Mutating a minibinder against a PARP-type domain from Hoylesella

The surface this binder covers on its target, a PARP-type domain-containing protein from Hoylesella, centres on a helix bearing acidic, amide and aromatic side chains, flanked by loops and the end of the chain. The 65-residue minibinder lays its first helix against this surface, with further contacts from its second helix and its C-terminal loop. All structures and binding effects here come from a model, and none has been tested by experiment.

Target sequence: MKAINNKIVRARKPHHCDFCGCKIEKGAMYNLQFNKDGGDVWSNREHLECFELTSIIEFGDYDGITEQLFCEAIQDYIYKNHYDENLDDISDEWQKLNRYEASKRILQELNEAGVKHLKLSI

Starting binder sequence: QEFTEEEPGSIPALQAFYQELRRRYRKALVKNDEEEEERLKLEKELVRKYLRKRGADYGDFRFNQ

This is the structural model for those sequences.
């Protein structure tokens, strides 16, 4: 799979993020990615935050990042960094977040820590 | 270590096995057990490869489990 280009656009109607699976609201800015593989061309739409996470998190040797692989990486991050031994599970605060909310907070944590590259890849 | 063709599961069986590998992987991450992390990462990659060759996804995913 080869990305032809990416551009930031405003949603003129609701879409779904191809990484986290959550809604991209009408009026929101998002990344429109154009892709090419052989004779096929298609587009993907991602929240800006989710797209930025893919430049930080190392996803290993895959033919592109699917929604499931993205969400697996997000879940793995939360388990590694926000595990609560008393619950034997991730903390209550993180359990309440949907995939997009979690992605935004993870990005915030990584940016605040100055992390440019994370080897939590699967 | 490869998933052998002499033990091919149905697509649902492979999907269930993948999800079990994921559960074990999360526990290894919490324990910081690097050898187990690497072993499980490789097994997950192999099972994903088999599922992709069959045109299947990796099974039902529950984000907050």
């Amino acid at each position: 799979m080869k990305a032809i280009n990416n551009k930031i656009v405003r949603a003129r109607k609701p879409h779904h993020c191809d990484f986290c699976g959550c809604k991209i609201e009408k009026g929101a800015m998002y990344n429109l990615q154009f892709n090419k593989d052989g004779g096929d061309v298609w587009s993907n739409r991602e929240h800006l935050e989710c797209f930025e996470l893919t430049s930080i998190i190392e996803f290993g040797d895959y033919d592109g990042i699917t929604e499931q692989l993205f969400c697996e990486a997000i879940q793995d991050y939360i388990y590694k960094n926000h595990y609560d031994e008393n619950l034997d599970d991730i903390s209550d605060e993180w359990q309440k977040l949907n995939r997009y909310e979690a992605s935004k907070r993870i990005l915030q944590e990584l940016n605040e820590a100055g992390v440019k590259h994370l080897k939590l890849s699967i | 270590q490869e998933f052998t063709e002499e033990e091919p599961g149905s697509i649902p069986a492979l999907q269930a096995f993948y999800q079990e590998l994921r559960r074990r992987y999360r526990k290894a991450l919490v324990k910081n057990d690097e050898e187990e992390e690497e072993r499980l990462k490789l097994e997950k990659e192999l099972v994903r490869k088999y599922l992709r060759k069959r045109g299947a996804d990796y099974g039902d995913f529950r984000f907050n489990q």

Each step makes one mutation in the template, the best design so far, and compares the two.

The first step is R62E, a charge reversal in the binder's C-terminal loop, where R62 hydrogen bonds to target Q75 through its backbone. The mutation is predicted to be tolerated, and the template is unchanged. E62 keeps the bond, although the neighbouring F61 and F63 lose some contacts. A backbone interaction probably asks little of the side chain.

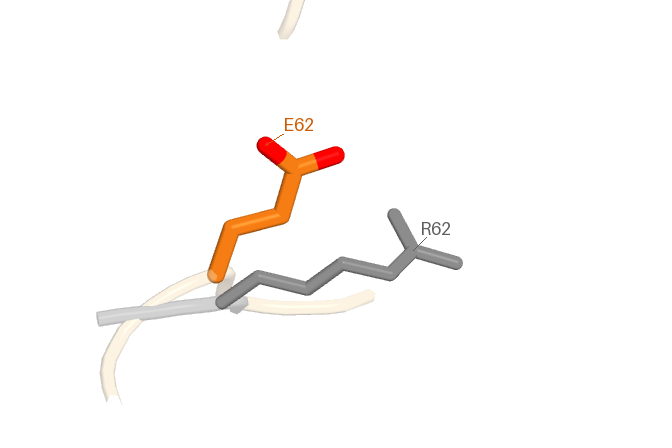
Binder mutation R62E, with the old side chain in gray and the new in orange; target residues, blue in the close-ups, are too distant to appear here. Each close-up shows one of several predicted models, with close polar atoms joined by dashes; only those that persist from model to model count as bonds in the text.

F61S removes an aromatic ring from the same loop, one that rests against target Q68, C71, E72 and Q75. The variant scores about level with the template and is not adopted. Serine makes no lasting contact, and binder R62 and F63 each lose an interaction, but binder R48 and R52 form salt bridges with target D61. These may offset the missing ring.

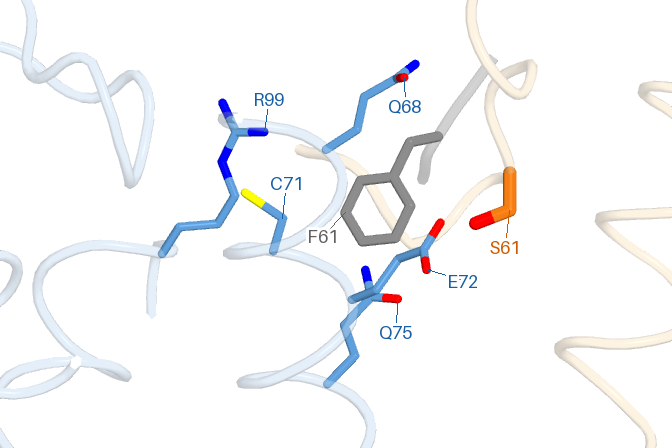
F61S beside target Q68, C71, E72, Q75 and R99.

F63W enlarges another ring in the loop. Binder F63 lies against target I74, Q75, R99 and A102, and its backbone hydrogen bonds to Q75. The variant outperforms the template in silico and takes its place. W63 keeps those contacts, reaches target I78 and N98, and hydrogen bonds to the backbone of L97. The indole probably fills this largely nonpolar pocket more fully, and it offers an NH donor that phenylalanine lacks.

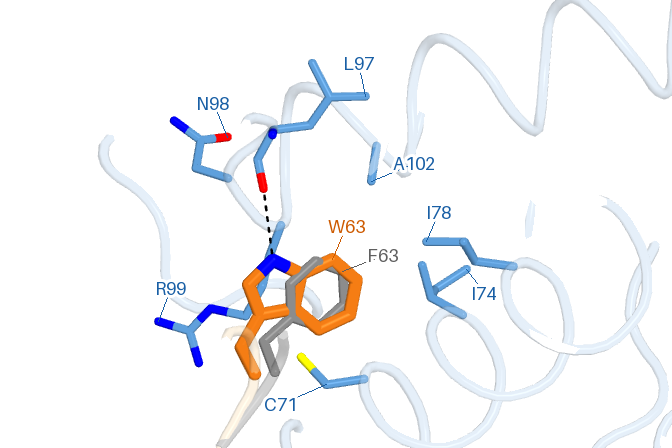
F63W among target C71, I74, I78, L97, N98, R99 and A102.

In the binder's second helix, R48L exchanges a positive side chain for a hydrophobic one. In the current template, R48 forms a salt bridge with target D61, touches L69 and hydrogen bonds to the backbone of I122. The variant scores far below the template and is dropped. Leucine packs against target Y62 and L69 but makes neither polar interaction, and binder F61 slips off target Q75. Nonpolar contact seems a poor substitute for arginine's reach and charge on this acidic surface.

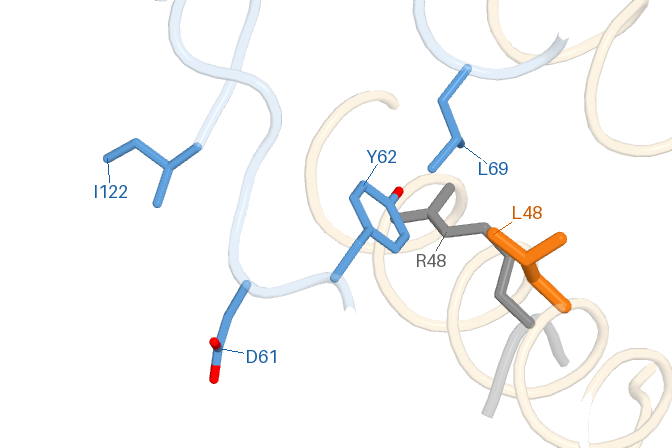
R48L with target D61, Y62, L69 and I122.

Y18R puts a positive charge in the first helix, where binder Y18 both leans on target E72 and hydrogen bonds to it. By the model, the variant is much less likely to bind, so tyrosine stays. R18 only grazes target Q68 and E72. In the binder's loop, Y58 leaves target Q68, while F61 trades C71 and E72 for E67. An opposite charge does not guarantee a salt bridge, and the rigid tyrosine probably presents its donor to E72 in a way that flexible arginine does not.

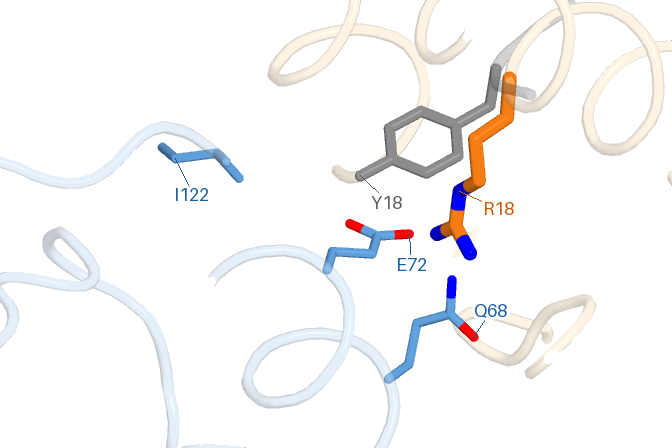
Y18R near target Q68, E72 and I122.

N64Q lengthens an amide side chain near the binder's C terminus. N64 hydrogen bonded to the target backbone in the starting design, but in the current template it only brushes Q95. The variant is about as likely to bind, by the model, and the template stands. Q64 comes near target Q75, I78, I90, W94, Q95 and L97 without engaging any firmly, which may be why the added length brings no gain.

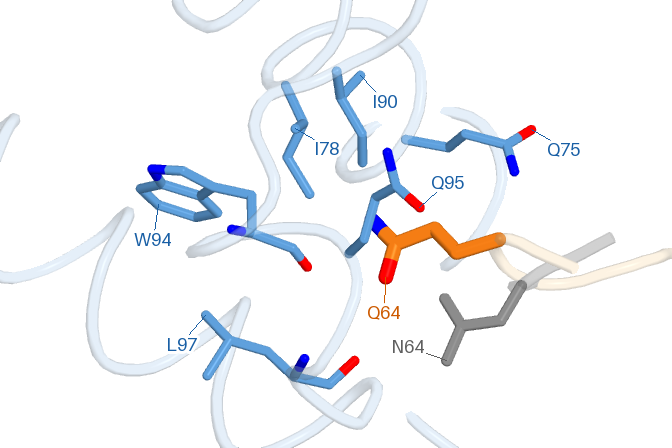
N64Q with target Q75, I78, I90, W94, Q95 and L97.

R26E reverses a charge in the first helix. Binder R26 hydrogen bonds to target Q75 and lies along Q75 and Y79. The mutation is predicted to be severely damaging and is discarded. The model no longer places the binder with confidence, so no new contacts can be described. Glutamate is shorter, cannot donate a hydrogen bond when charged, and may be repelled by the nearby target D76.

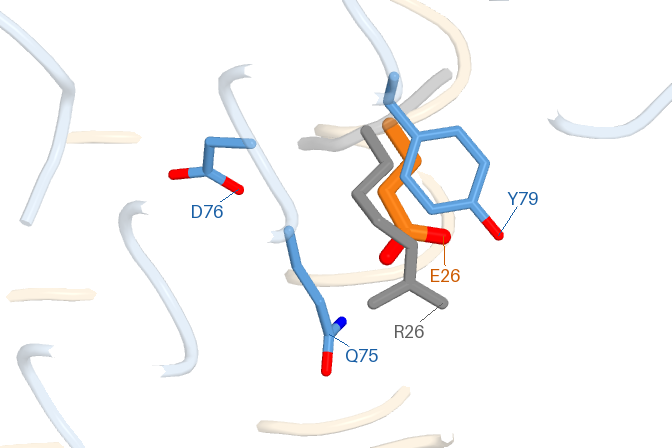
R26E beside target Q75, D76 and Y79.

Y18F removes only the hydroxyl from the binder tyrosine that contacts and hydrogen bonds to target E72. The result is a much poorer predicted binder, and the template is retained. The ring still rests on E72, but its hydrogen bond is gone, and a new salt bridge from binder R48 to E72 does not make up the difference. Together with Y18R, this suggests that the position needs a precisely placed donor, which tyrosine's ring and hydroxyl supply together.

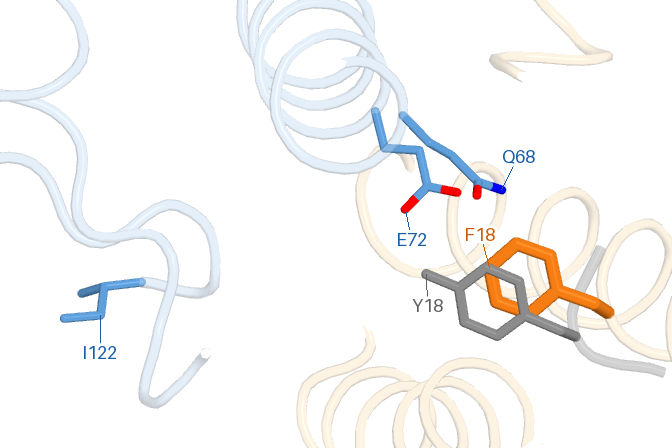
Y18F near target Q68, E72 and I122.

N64T tries a short, branched side chain at the binder position that lightly touches target Q95. It performs on a par with the template in silico and is not kept. Threonine makes the same faint contact. With asparagine, glutamine and threonine all alike, this position appears to contribute little.

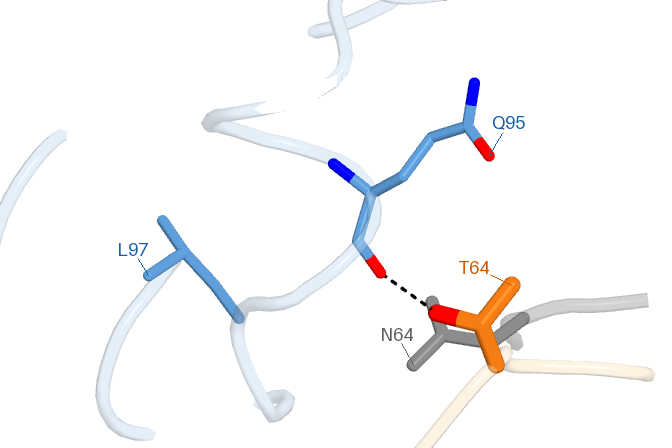
N64T next to target Q95 and L97.

R62L places a hydrophobic residue where the binder's backbone hydrogen bonds to target Q75. The variant scores roughly the same as the template, which remains in use. The backbone bond persists, though binder F61 loses touch with target Q68. Positive, negative and nonpolar side chains have all served here, as expected if the main chain does the work.

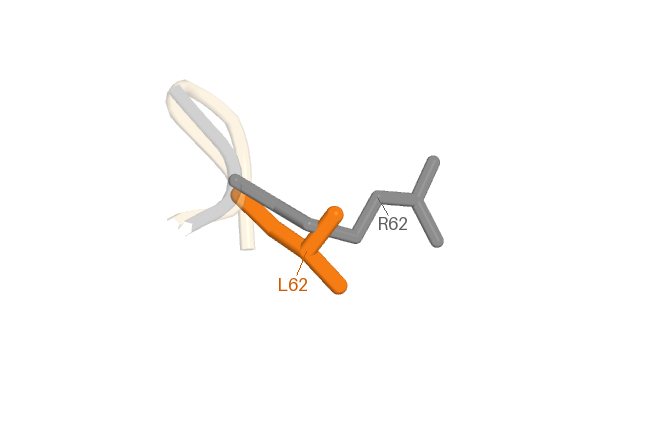
R62L, with no target residue near enough to be drawn.

W63L puts a smaller, aliphatic side chain in place of the binder tryptophan, which spans target I74, Q75, I78, N98, R99 and A102 and hydrogen bonds to Q75 and the L97 backbone. The variant underperforms in silico, and W63 is retained. Leucine reaches only I74 and R99 and makes neither hydrogen bond, while binder F61 comes away from target Q68. Hydrophobicity alone seems insufficient, since both leucine and phenylalanine cover less of the pocket than the indole does.

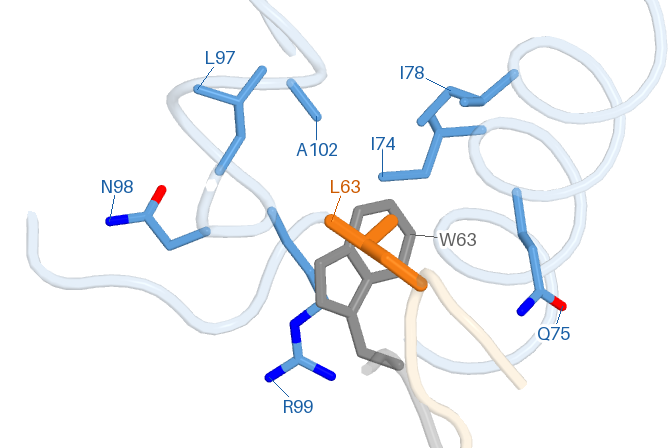
W63L among target I74, Q75, I78, L97, N98, R99 and A102.

Y25F takes the hydroxyl from another tyrosine in the first helix. Binder Y25 sits against target D76 and S121 and hydrogen bonds to the S121 backbone. The change is predicted to be tolerated, with no gain to carry forward. F25 loses the bond but stays against both residues, so the ring is probably what counts. The same substitution can therefore have very different consequences at two positions on one helix.

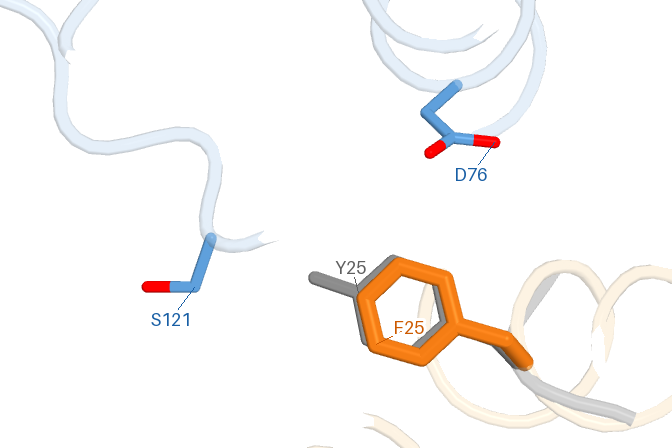
Y25F against target D76 and S121.

R22F substitutes an aromatic ring for an arginine in the first helix. Binder R22 lies against target E72, forms salt bridges with E72 and D76, and hydrogen bonds to Q75. The variant scores well below the template, by a very wide margin, and is rejected. The model finds no reliable arrangement for the complex. Phenylalanine has neither charge nor side-chain donors, so it would probably leave these polar target groups covered but unpaired.

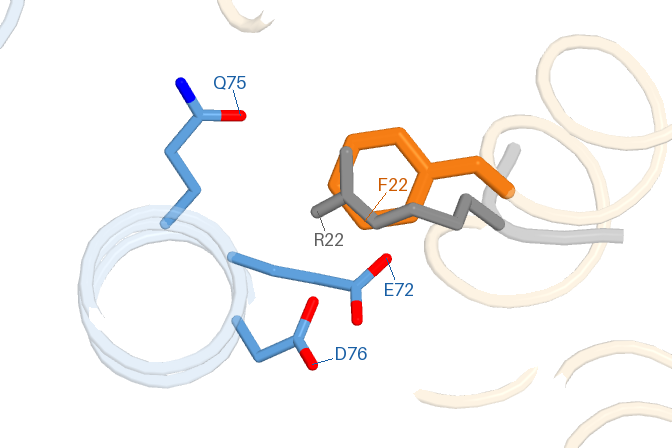
R22F facing target E72, Q75 and D76.

L29S shrinks a leucine late in the binder's first helix, where it is in contact with target D76 and K80. The variant is a poorer predicted binder and is set aside. The backbone of S29 hydrogen bonds to K80, as does binder N32, but the leucine's packing is lost. Binder V30 also leaves target Y79, and F61 leaves Q68. The new polar contacts apparently cannot replace a side chain that fits against the carbon portions of D76 and K80.

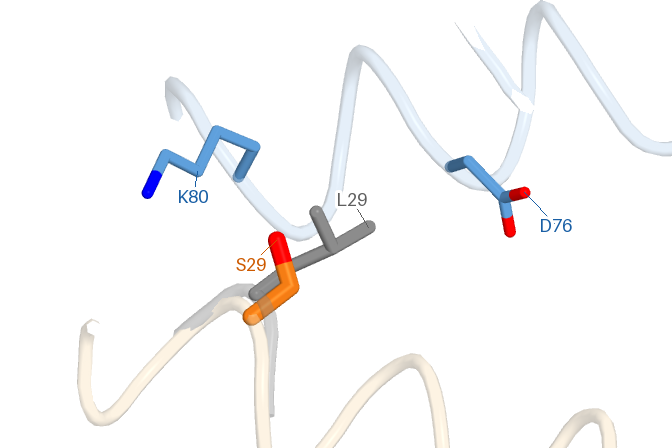
L29S with target D76 and K80.

L29F instead enlarges the binder leucine that rests on target D76 and K80. This mutation is predicted to be highly damaging, so leucine remains. F29 keeps both contacts and adds target Y79, but binder R26 no longer packs against Q75, nor V30 against Y79. The ring may prop the helices apart. Since smaller and larger residues both fare worse, the site seems to select for leucine's size and shape.

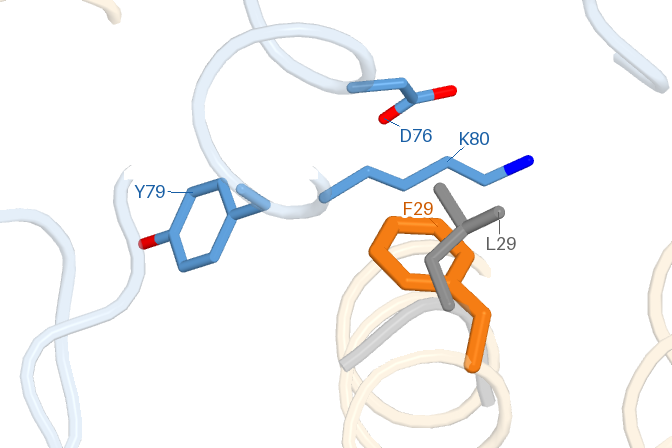
L29F with target D76, Y79 and K80.

V30G removes the side chain of a valine near the end of the binder's first helix, where it touches target Y79 and Y83. The variant scores above the template and becomes the new one. G30 has almost no contact with either tyrosine, but binder K27 and K31 now settle against Y83, and K27 hydrogen bonds to the backbone of target D88. Binder G59 gives up a backbone bond to target Q68. Glycine usually destabilizes a helix, but here removing the branched valine may let its neighbours approach the target more closely.

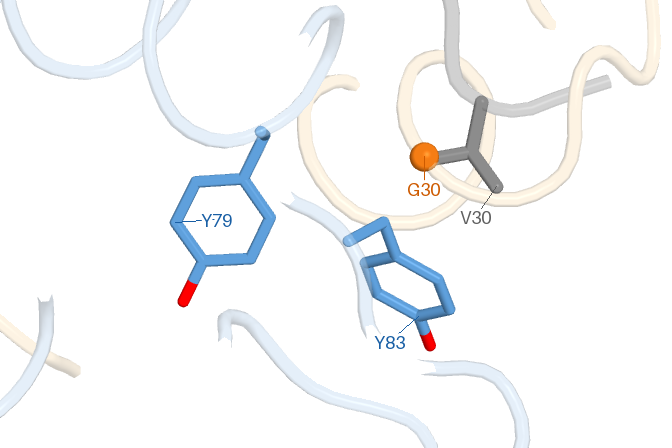
V30G beside target Y79 and Y83.

The best design overall carries F63W and V30G. It is a better predicted binder than the starting design, and its interface is modelled with confidence.

Final binder sequence: QEFTEEEPGSIPALQAFYQELRRRYRKALGKNDEEEEERLKLEKELVRKYLRKRGADYGDFRWNQ

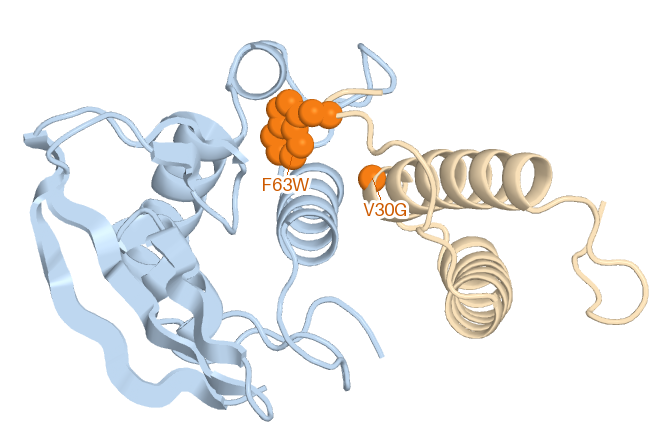
The final complex, with the target in pale blue, the binder in pale orange and the positions that differ from the start as orange spheres.

For this target, the predictions favor a binder that meets the polar face formed by E72, Q75 and D76 with well-placed donors and positive charge. On the binder, this means tyrosine at 18, hydroxyl included, and arginines at 22 and 26, supported by R48, which pairs with target D61 or E72 depending on the design. They also favor tryptophan at binder position 63 for the pocket around target I74, I78 and A102, medium-sized leucine at 29 against target D76 and K80, and glycine over valine at 30, where the flanking lysines can then reach target Y83 and D88.

Binder positions 62 and 64 appear permissive, 25 accepts phenylalanine, and 61 can lose its ring, perhaps because other contacts compensate. The changes to avoid, by the model, are replacing Y18, making the key arginines nonpolar or acidic, shrinking the residue at 63, and moving far from leucine's size at 29.